# Reshaping a nanobody against a COX assembly mitochondrial protein

The starting design is a 122-residue nanobody that lays its three binding loops against the helices of the COX assembly mitochondrial protein from Cyanidiococcus yangmingshanensis.

Target sequence: MATGAPAPDSELDPELDPELTNLAELQVIERMRKAAFAKCEEQVQAYVACTRERTVSVIWACRSLLHSLNECVRQYTGAEDHRLHRIEYAKDHPSAVKSWNRASEPQTRP

Starting design: QVQLQESGGGSVQPGGSLTLSCAASGYTSSSLITGWFRQAPGKENEGVAAIDPFSIATTYADSVKGRFTISRDNAKDTVYLRMNSLKPEDTAIYYCASDDESDYEAKEFKYWGQGTQVTVSS

Predicted structure:
């Protein structure tokens, strides 16, 4: 039983950002997407209705609705949303936290 | 530049199963529509199945409905085509293709793999 870096004591600090394990990041992304879809239900329903009973070529006919859905989802999946979801995940899963960083620091990507 | 790499092709007897994989790399953070296409000798390229970036909608050619399943594993940036109850008419080169959602005015898929052969014969 190992715990990661200690969580901050208080409310969300705009400068704090937990670094999570790779497996935890996948869970955070899934949680964030689910939350975004809940806020974008109208766009989801319109897109799904358009694509029902269509062949592969007609997915192009629905792409304006897919674009609208993607634009809605982007409102709830930005960097700050991602950070807030990481924080919430870290509170529930301290062992997944590798470190607590400042949010303003650049994050290296592979 | 998105790069697509197919795998999983091969030879199988009628009634058999194969699963094709399409691994994507080089993403620019945009969501991708991904589809499978096939071309048999002497025939035109045919759309087989497609999946949107959210795995909400899947579409299939009538000839494969109920037998083929497309799915996406975003953790691996991979799209799968599970092919069951294969028939000789499914023999073809199968191509994976993707398009960047941010250019939603595009009329054709932008990125293509090299293709993988599927042969169904007795």
């Amino acid at each position: 039983m190992a715990t990661g870096a200690p969580a901050p004591d208080s409310e969300l600090d705009p400068e704090l950002d937990p670094e999570l394990t790779n497996l935890a990041e996948l869970q955070v992304i899934e949680r964030m997407r689910k939350a975004a879809f809940a806020k974008c239900e109208e766009q989801v329903q319109a897109y799904v209705a358009c694509t029902r009973e269509r062949t592969v070529s007609v997915i192009w006919a629905c792409r304006s609705l897919l674009h609208s859905l993607n634009e809605c989802v982007r409102q709830y999946t930005g960097a700050e949303d991602h950070r807030l979801h990481r924080i919430e995940y870290a509170k529930d899963h301290p062992s997944a936290v590798k470190s607590w960083n400042r949010a303003s620091e650049p994050q290296t990507r592979p | 530049q998105v790069q697509l790499q197919e795998s999983g092709g091969g030879s199988v007897q009628p009634g058999g199963s194969l699963t094709l994989s399409c691994a994507a790399s080089g993403y620019t953070s945009s969501s991708l529509i991904t589809g499978w296409f096939r071309q048999a000798p002497g025939k035109e390229n045919e759309g087989v199945a497609a999946i949107d970036p959210f795995s909400i909608a899947t579409t299939y050619a009538d000839s494969v409905k109920g037998r083929f399943t497309i799915s996406r594993d975003n953790a691996k940036d991979t799209v799968y085509l599970r092919m069951n109850s294969l028939k000789p008419e499914d023999t073809a080169i199968y191509y994976c293709a993707s398009d960047d959602e941010s250019d939603y005015e595009a009329k054709e898929f932008k990125y293509w793999g090299q293709g993988t052969q599927v042969t169904v014969s007795s």

Residues are numbered sequentially along each chain, not by an antibody convention. The binder's CDR1 rests I33 on target I59 and L66, while CDR2 sets F54 among target F37, L66, L69, N70 and V73. CDR3 spans a more polar stretch, from target W60 to R74. All structures are predicted, and each effect comes from comparing computed interfaces rather than from measurement.

Each variant is made from, and compared with, the best design so far, called the reference. Mutations always refer to the binder.

## CDR2 and the end of CDR3

Once F54L/A57D is made, the binder is predicted to grip the target more loosely than the reference does. No reliable pose emerges. Leucine may fill the hydrophobic patch less fully than phenylalanine, and aspartate brings a charge where alanine touched target Y47 and T51, but either could be responsible.

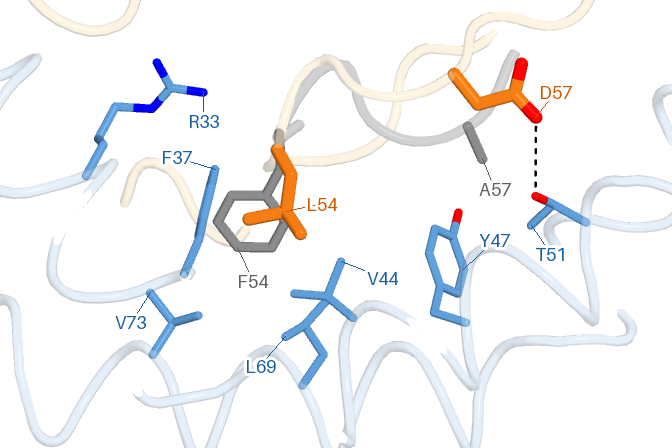
F54L/A57D near target F37, Y47, T51 and L69, with old side chains gray, new ones orange and target residues blue. Only one of the repeated predictions is pictured each time, with dashes for its possible hydrogen bonds; only those that persist from model to model count as bonds in the text.

What A57L/F109W produces is weaker predicted binding. Both side chains grow, one beside target Y47 and T51, the other against target W60. Crowding is plausible, though the placement is too uncertain to locate any.

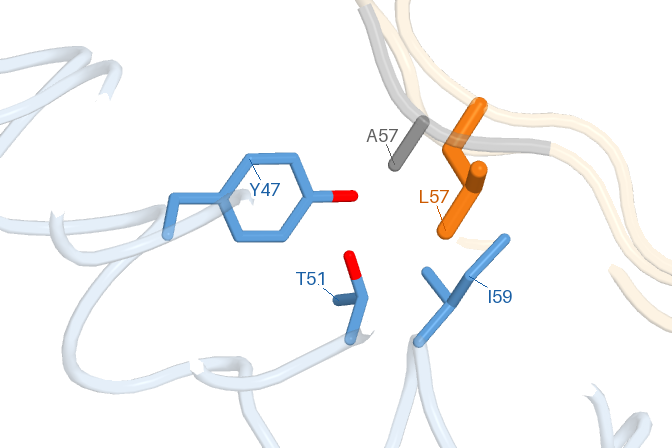
A57L beside target Y47, T51 and I59.

With F109Y, the computed affinity stays about where it was. Either ring lies against target W60, and the added hydroxyl finds no evident partner. The starting design remains the reference.

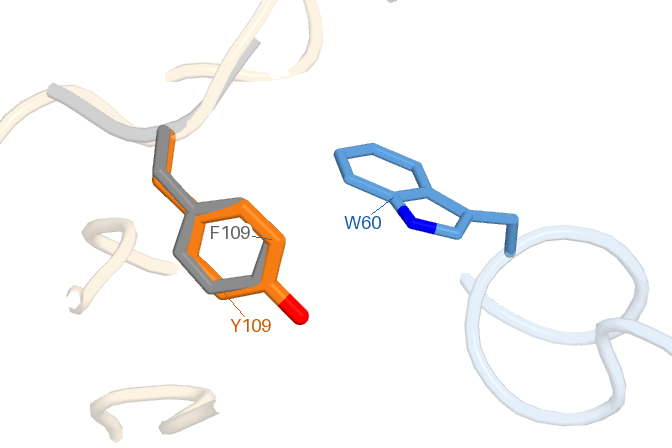
F109Y at target W60, with the old binder laid onto the new pose.

What A57H does to modelled binding is strengthen it. Alanine touched target Y47 and T51, whereas histidine keeps only T51. Elsewhere, binder D99 gains a salt bridge to target R63 and binder K107 meets target W60, while binder E101 leaves target L66. The benefit may therefore come from a shift in how the nanobody sits. A57H is carried forward.

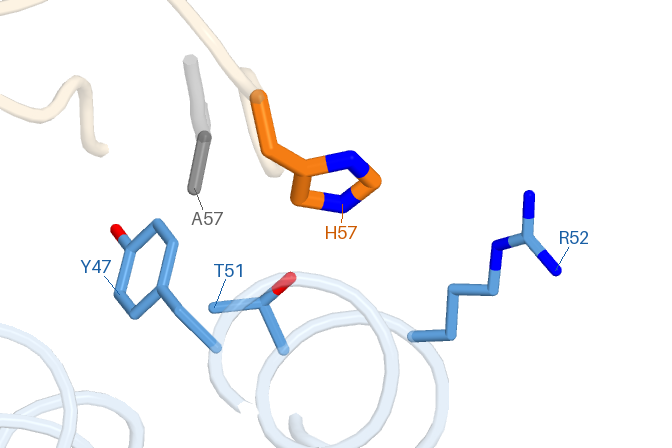
A57H beside target Y47, T51 and R52.

## CDR1

If S31Y/L32Y is applied, binding is expected to go down. Binder S31 only grazed target N70; its replacement reaches target V73 and R74 and hydrogen-bonds to T77. However, binder position 32 loses its hold on target R63 and L66, binder E101 loses its hydrogen bond to target H67, and binder K107 leaves target W60. The new contacts apparently do not repay these losses.

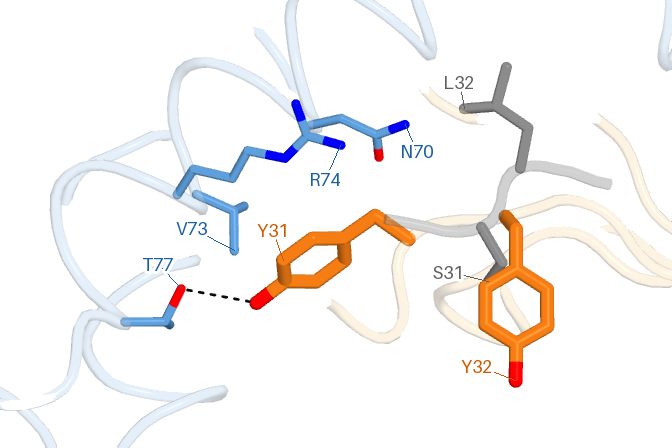
S31Y/L32Y near target N70, V73, R74 and T77, with the old binder laid onto the new pose.

Predicted binding after L32G is on par with that of the reference. Glycine gives up leucine's contacts with target R63 and L66, and binder E101 loses its hydrogen bond to target N70. In possible compensation, binder S31 gains a backbone hydrogen bond to that asparagine and binder D99 touches target W60. The mutation is not kept.

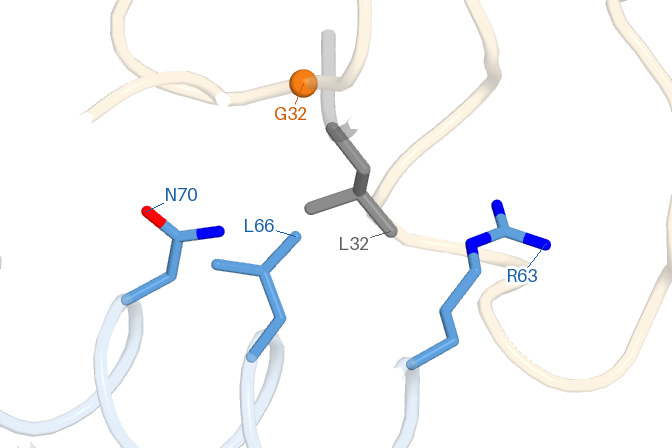
L32G near target R63, L66 and N70.

## The acidic residues of CDR3

Once E101D/D103E is made, the modelled grip is far looser, with no dependable pose. In the reference, binder E101 hydrogen-bonds to target H67 and N70 and forms a salt bridge with R74, while binder D103 only brushes target R63. Both mutations preserve charge, so side-chain length probably matters.

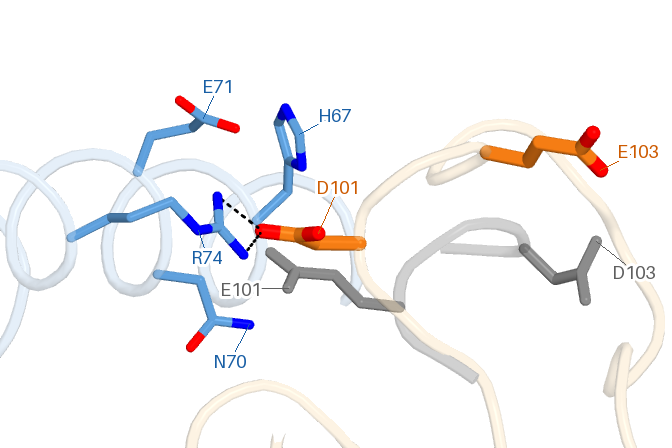
E101D/D103E with target H67, N70, E71 and R74.

D99W produces far weaker predicted binding, and the binder's position becomes uncertain. Aspartate paired with target R63. A bulky, neutral tryptophan cannot replace that salt bridge and may not fit the space.

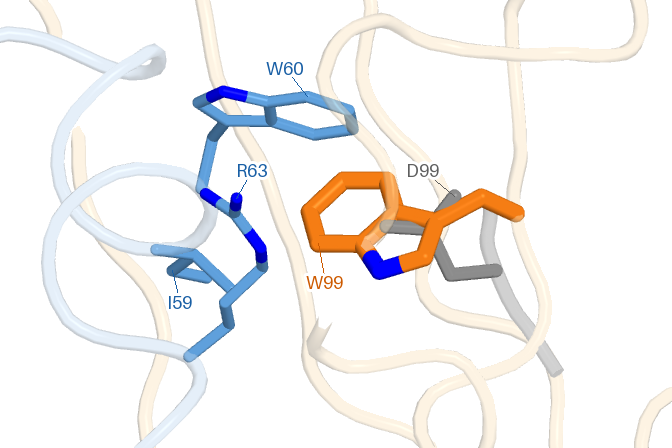
D99W near target I59, W60 and R63.

## Around the target's aromatic residues

With D52F/F54L, the computed affinity falls sharply. The new contacts cannot be assigned, but phenylalanine cannot reproduce the hydrogen bond from binder D52 to target Y47. The second mutation also removes the ring that lay against target F37, L66, L69 and N70.

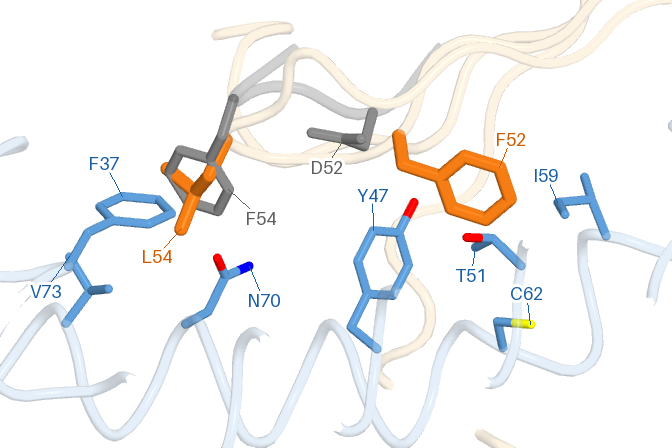
D52F/F54L near target F37, Y47 and N70, with the variant laid onto the earlier design's pose.

What I56L/Y104H does to predicted binding is weaken it. Leucine retains isoleucine's contacts with target F37 and Y47. Tyrosine covered target R63, S64 and H67, but the smaller histidine reaches only H67. Binder A106 also loses a backbone hydrogen bond to target R63, and binder K107 leaves target W60. The visible losses lie in CDR3, although neither mutation is tested alone.

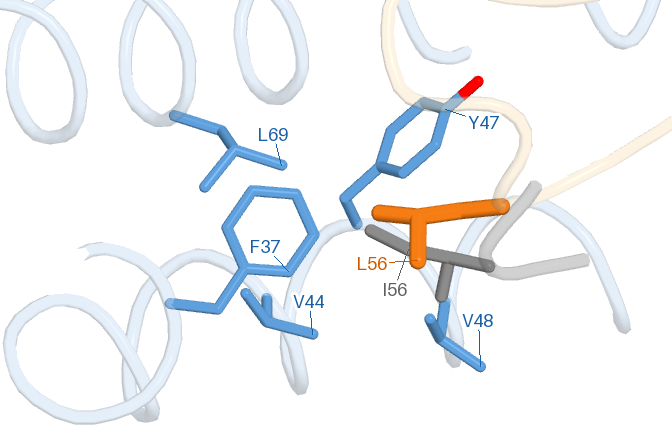
I56L among target F37, V44, Y47, V48 and L69.

If F54Y/K107T is applied, modelled binding goes down. Tyrosine keeps phenylalanine's contacts and adds a hydrogen bond to target N70. Lysine lay against target W60, whereas threonine scarcely reaches W60 or R63. The cost could lie in that lost packing or in placing a hydroxyl in largely nonpolar surroundings.

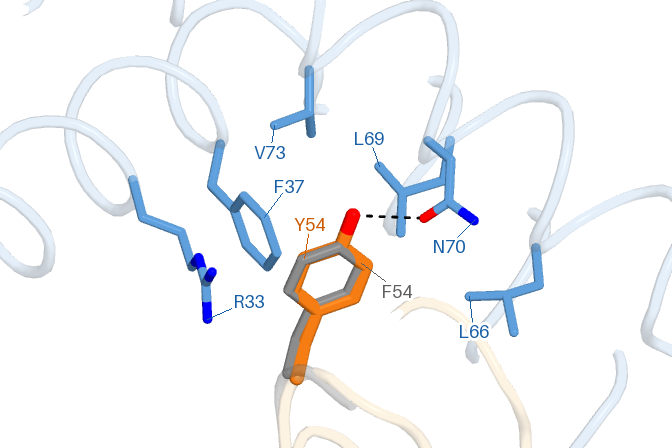
F54Y among target F37, L66, L69, N70 and V73.

Computed binding after K107E is worse than that of the reference. Both side chains touch target W60, so the contacts do not explain the result. One possibility is that the tryptophan's electron-rich ring prefers a positive neighbor.

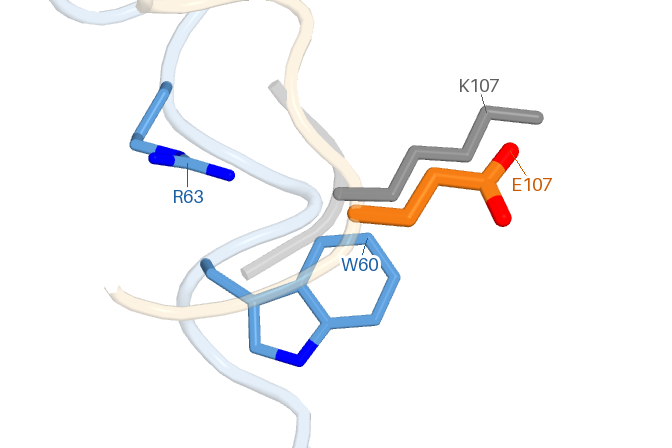
K107E beside target W60 and R63.

## Polar contacts across the loops

Once S30T/D52S is made, the binder is expected to hold the target more loosely, and no clear pose is found. Binder S30 only skimmed target N70 and R74, while binder D52 hydrogen-bonded to target Y47. Serine may be too short to keep that bond, though the effects cannot be separated.

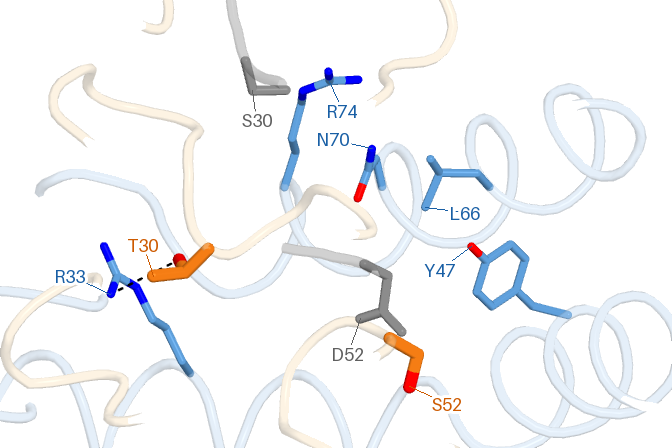
S30T/D52S with target Y47, L66, N70 and R74.

What E101D produces on its own is weaker predicted binding. Aspartate keeps the hydrogen bonds to target H67 and N70 and the salt bridge to R74, while lying near the target's like-charged E71. Binder K107 loses target W60, perhaps because the loop shifts to accommodate the shorter reach. The larger drop with E101D/D103E suggests that D103E adds a cost in that pair.

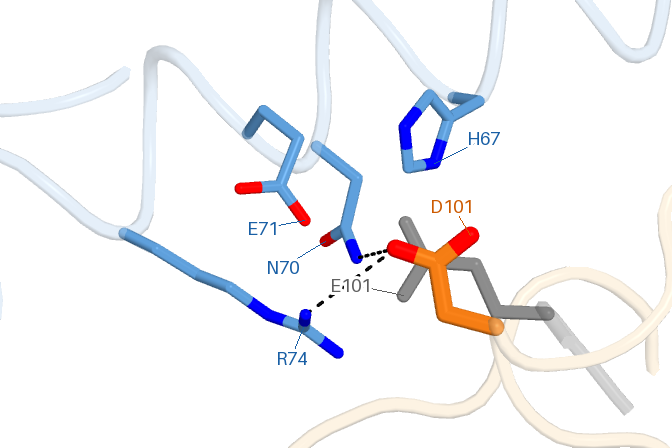
E101D beside target H67, N70, E71 and R74.

## The CDR2 turn and neighboring CDR1

With I56F/H57R, the modelled affinity falls steeply. Isoleucine fitted against target F37 and Y47, and histidine against target T51. The larger replacements may overfill this surface, but there is no trustworthy pose to confirm it.

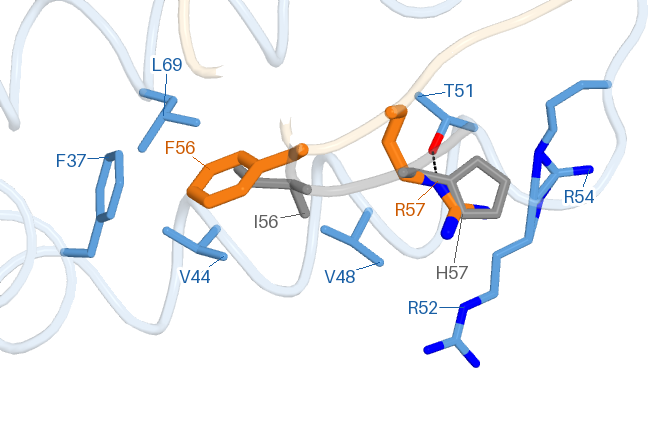
I56F/H57R near target F37, V48, T51, R52 and R54.

What S29D/P53I does to predicted binding is strengthen it greatly. Binder position 29, previously without a lasting contact, gains a backbone hydrogen bond to target R74. Proline rested on target L66, whereas isoleucine only grazes L66 and N70. Target W60 gains binder D99 and loses binder K107; binder Y104 leaves target S64, and binder A106 loses its bond to target R63.

These exchanges do not readily explain so large a gain. An acid near the arginine may help, as may freeing the backbone from proline's constraint. Both mutations enter the new reference.

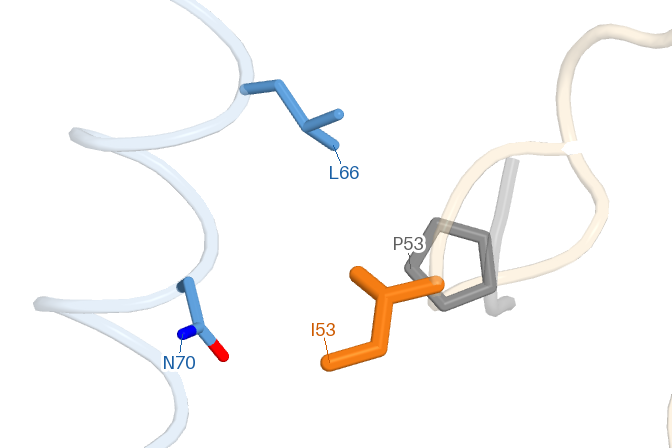
P53I near target L66 and N70.

## The surface around target H67 and R74

If H57V/E101N is applied, computed binding goes down sharply. Valine touches target Y47 and T51, where histidine touched T51 and V58. Asparagine keeps the hydrogen bond to target H67 but loses the one to N70 and the salt bridge to R74, which may outweigh any relief of repulsion from target E71. Binder L32 also leaves target R63, and binder I33 trades target W60 for L66.

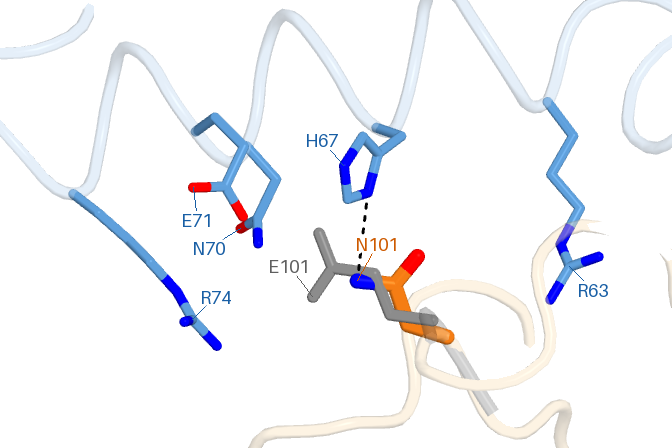
E101N near target H67, N70, E71 and R74.

Predicted binding after D99G/E101R is far worse than that of the reference, with no credible arrangement of the complex. The acids that paired with target R63 and R74 are both gone, and the incoming arginine probably adds repulsion.

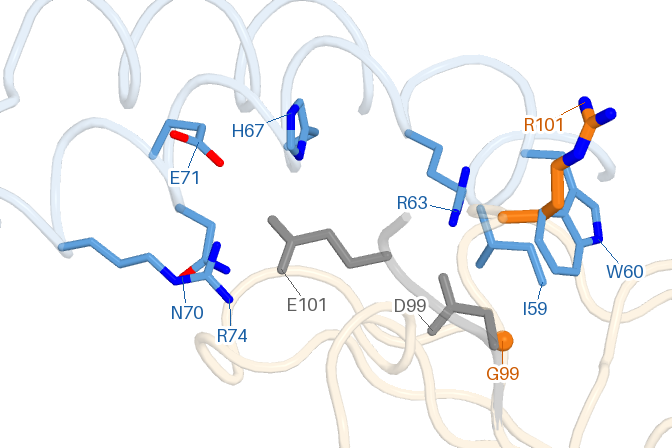
D99G/E101R near target W60, R63, H67 and R74, with the variant laid onto the earlier design's pose.

## The whole interface

The best design overall is S29D/P53I/A57H, predicted to bind far better than the starting design. Its interface is modelled with moderate confidence.

Final design: QVQLQESGGGSVQPGGSLTLSCAASGYTDSSLITGWFRQAPGKENEGVAAIDIFSIHTTYADSVKGRFTISRDNAKDTVYLRMNSLKPEDTAIYYCASDDESDYEAKEFKYWGQGTQVTVSS

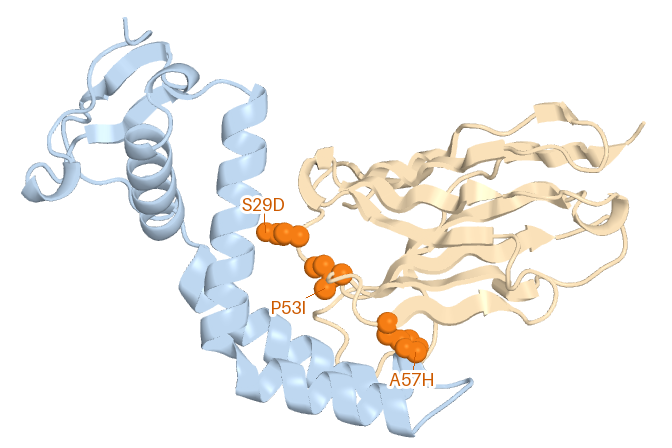
The final complex, with the target pale blue, the binder pale orange and side chains that differ from the start as orange spheres.

On the target's hydrophobic surface, the predictions favor keeping a phenylalanine at binder position 54 and isoleucines at 33 and 56, with binder D52 hydrogen-bonding to target Y47. Histidine at binder position 57 is the one individually demonstrated gain; binder D29 and I53 are supported only as a pair.

On the polar surface, they favor acids of the appropriate length: binder D99 facing target R63, and binder E101 reaching target H67, N70 and R74. They also favor keeping binder Y104 against target H67, and accept either phenylalanine or tyrosine at binder position 109 against target W60.

They disfavor removing those acids, shortening binder E101 or reversing the charge of binder K107. Tyrosines at binder positions 31 and 32, and replacements for binder D52, F54 or I56, also fare poorly, although that evidence comes entirely from paired mutations.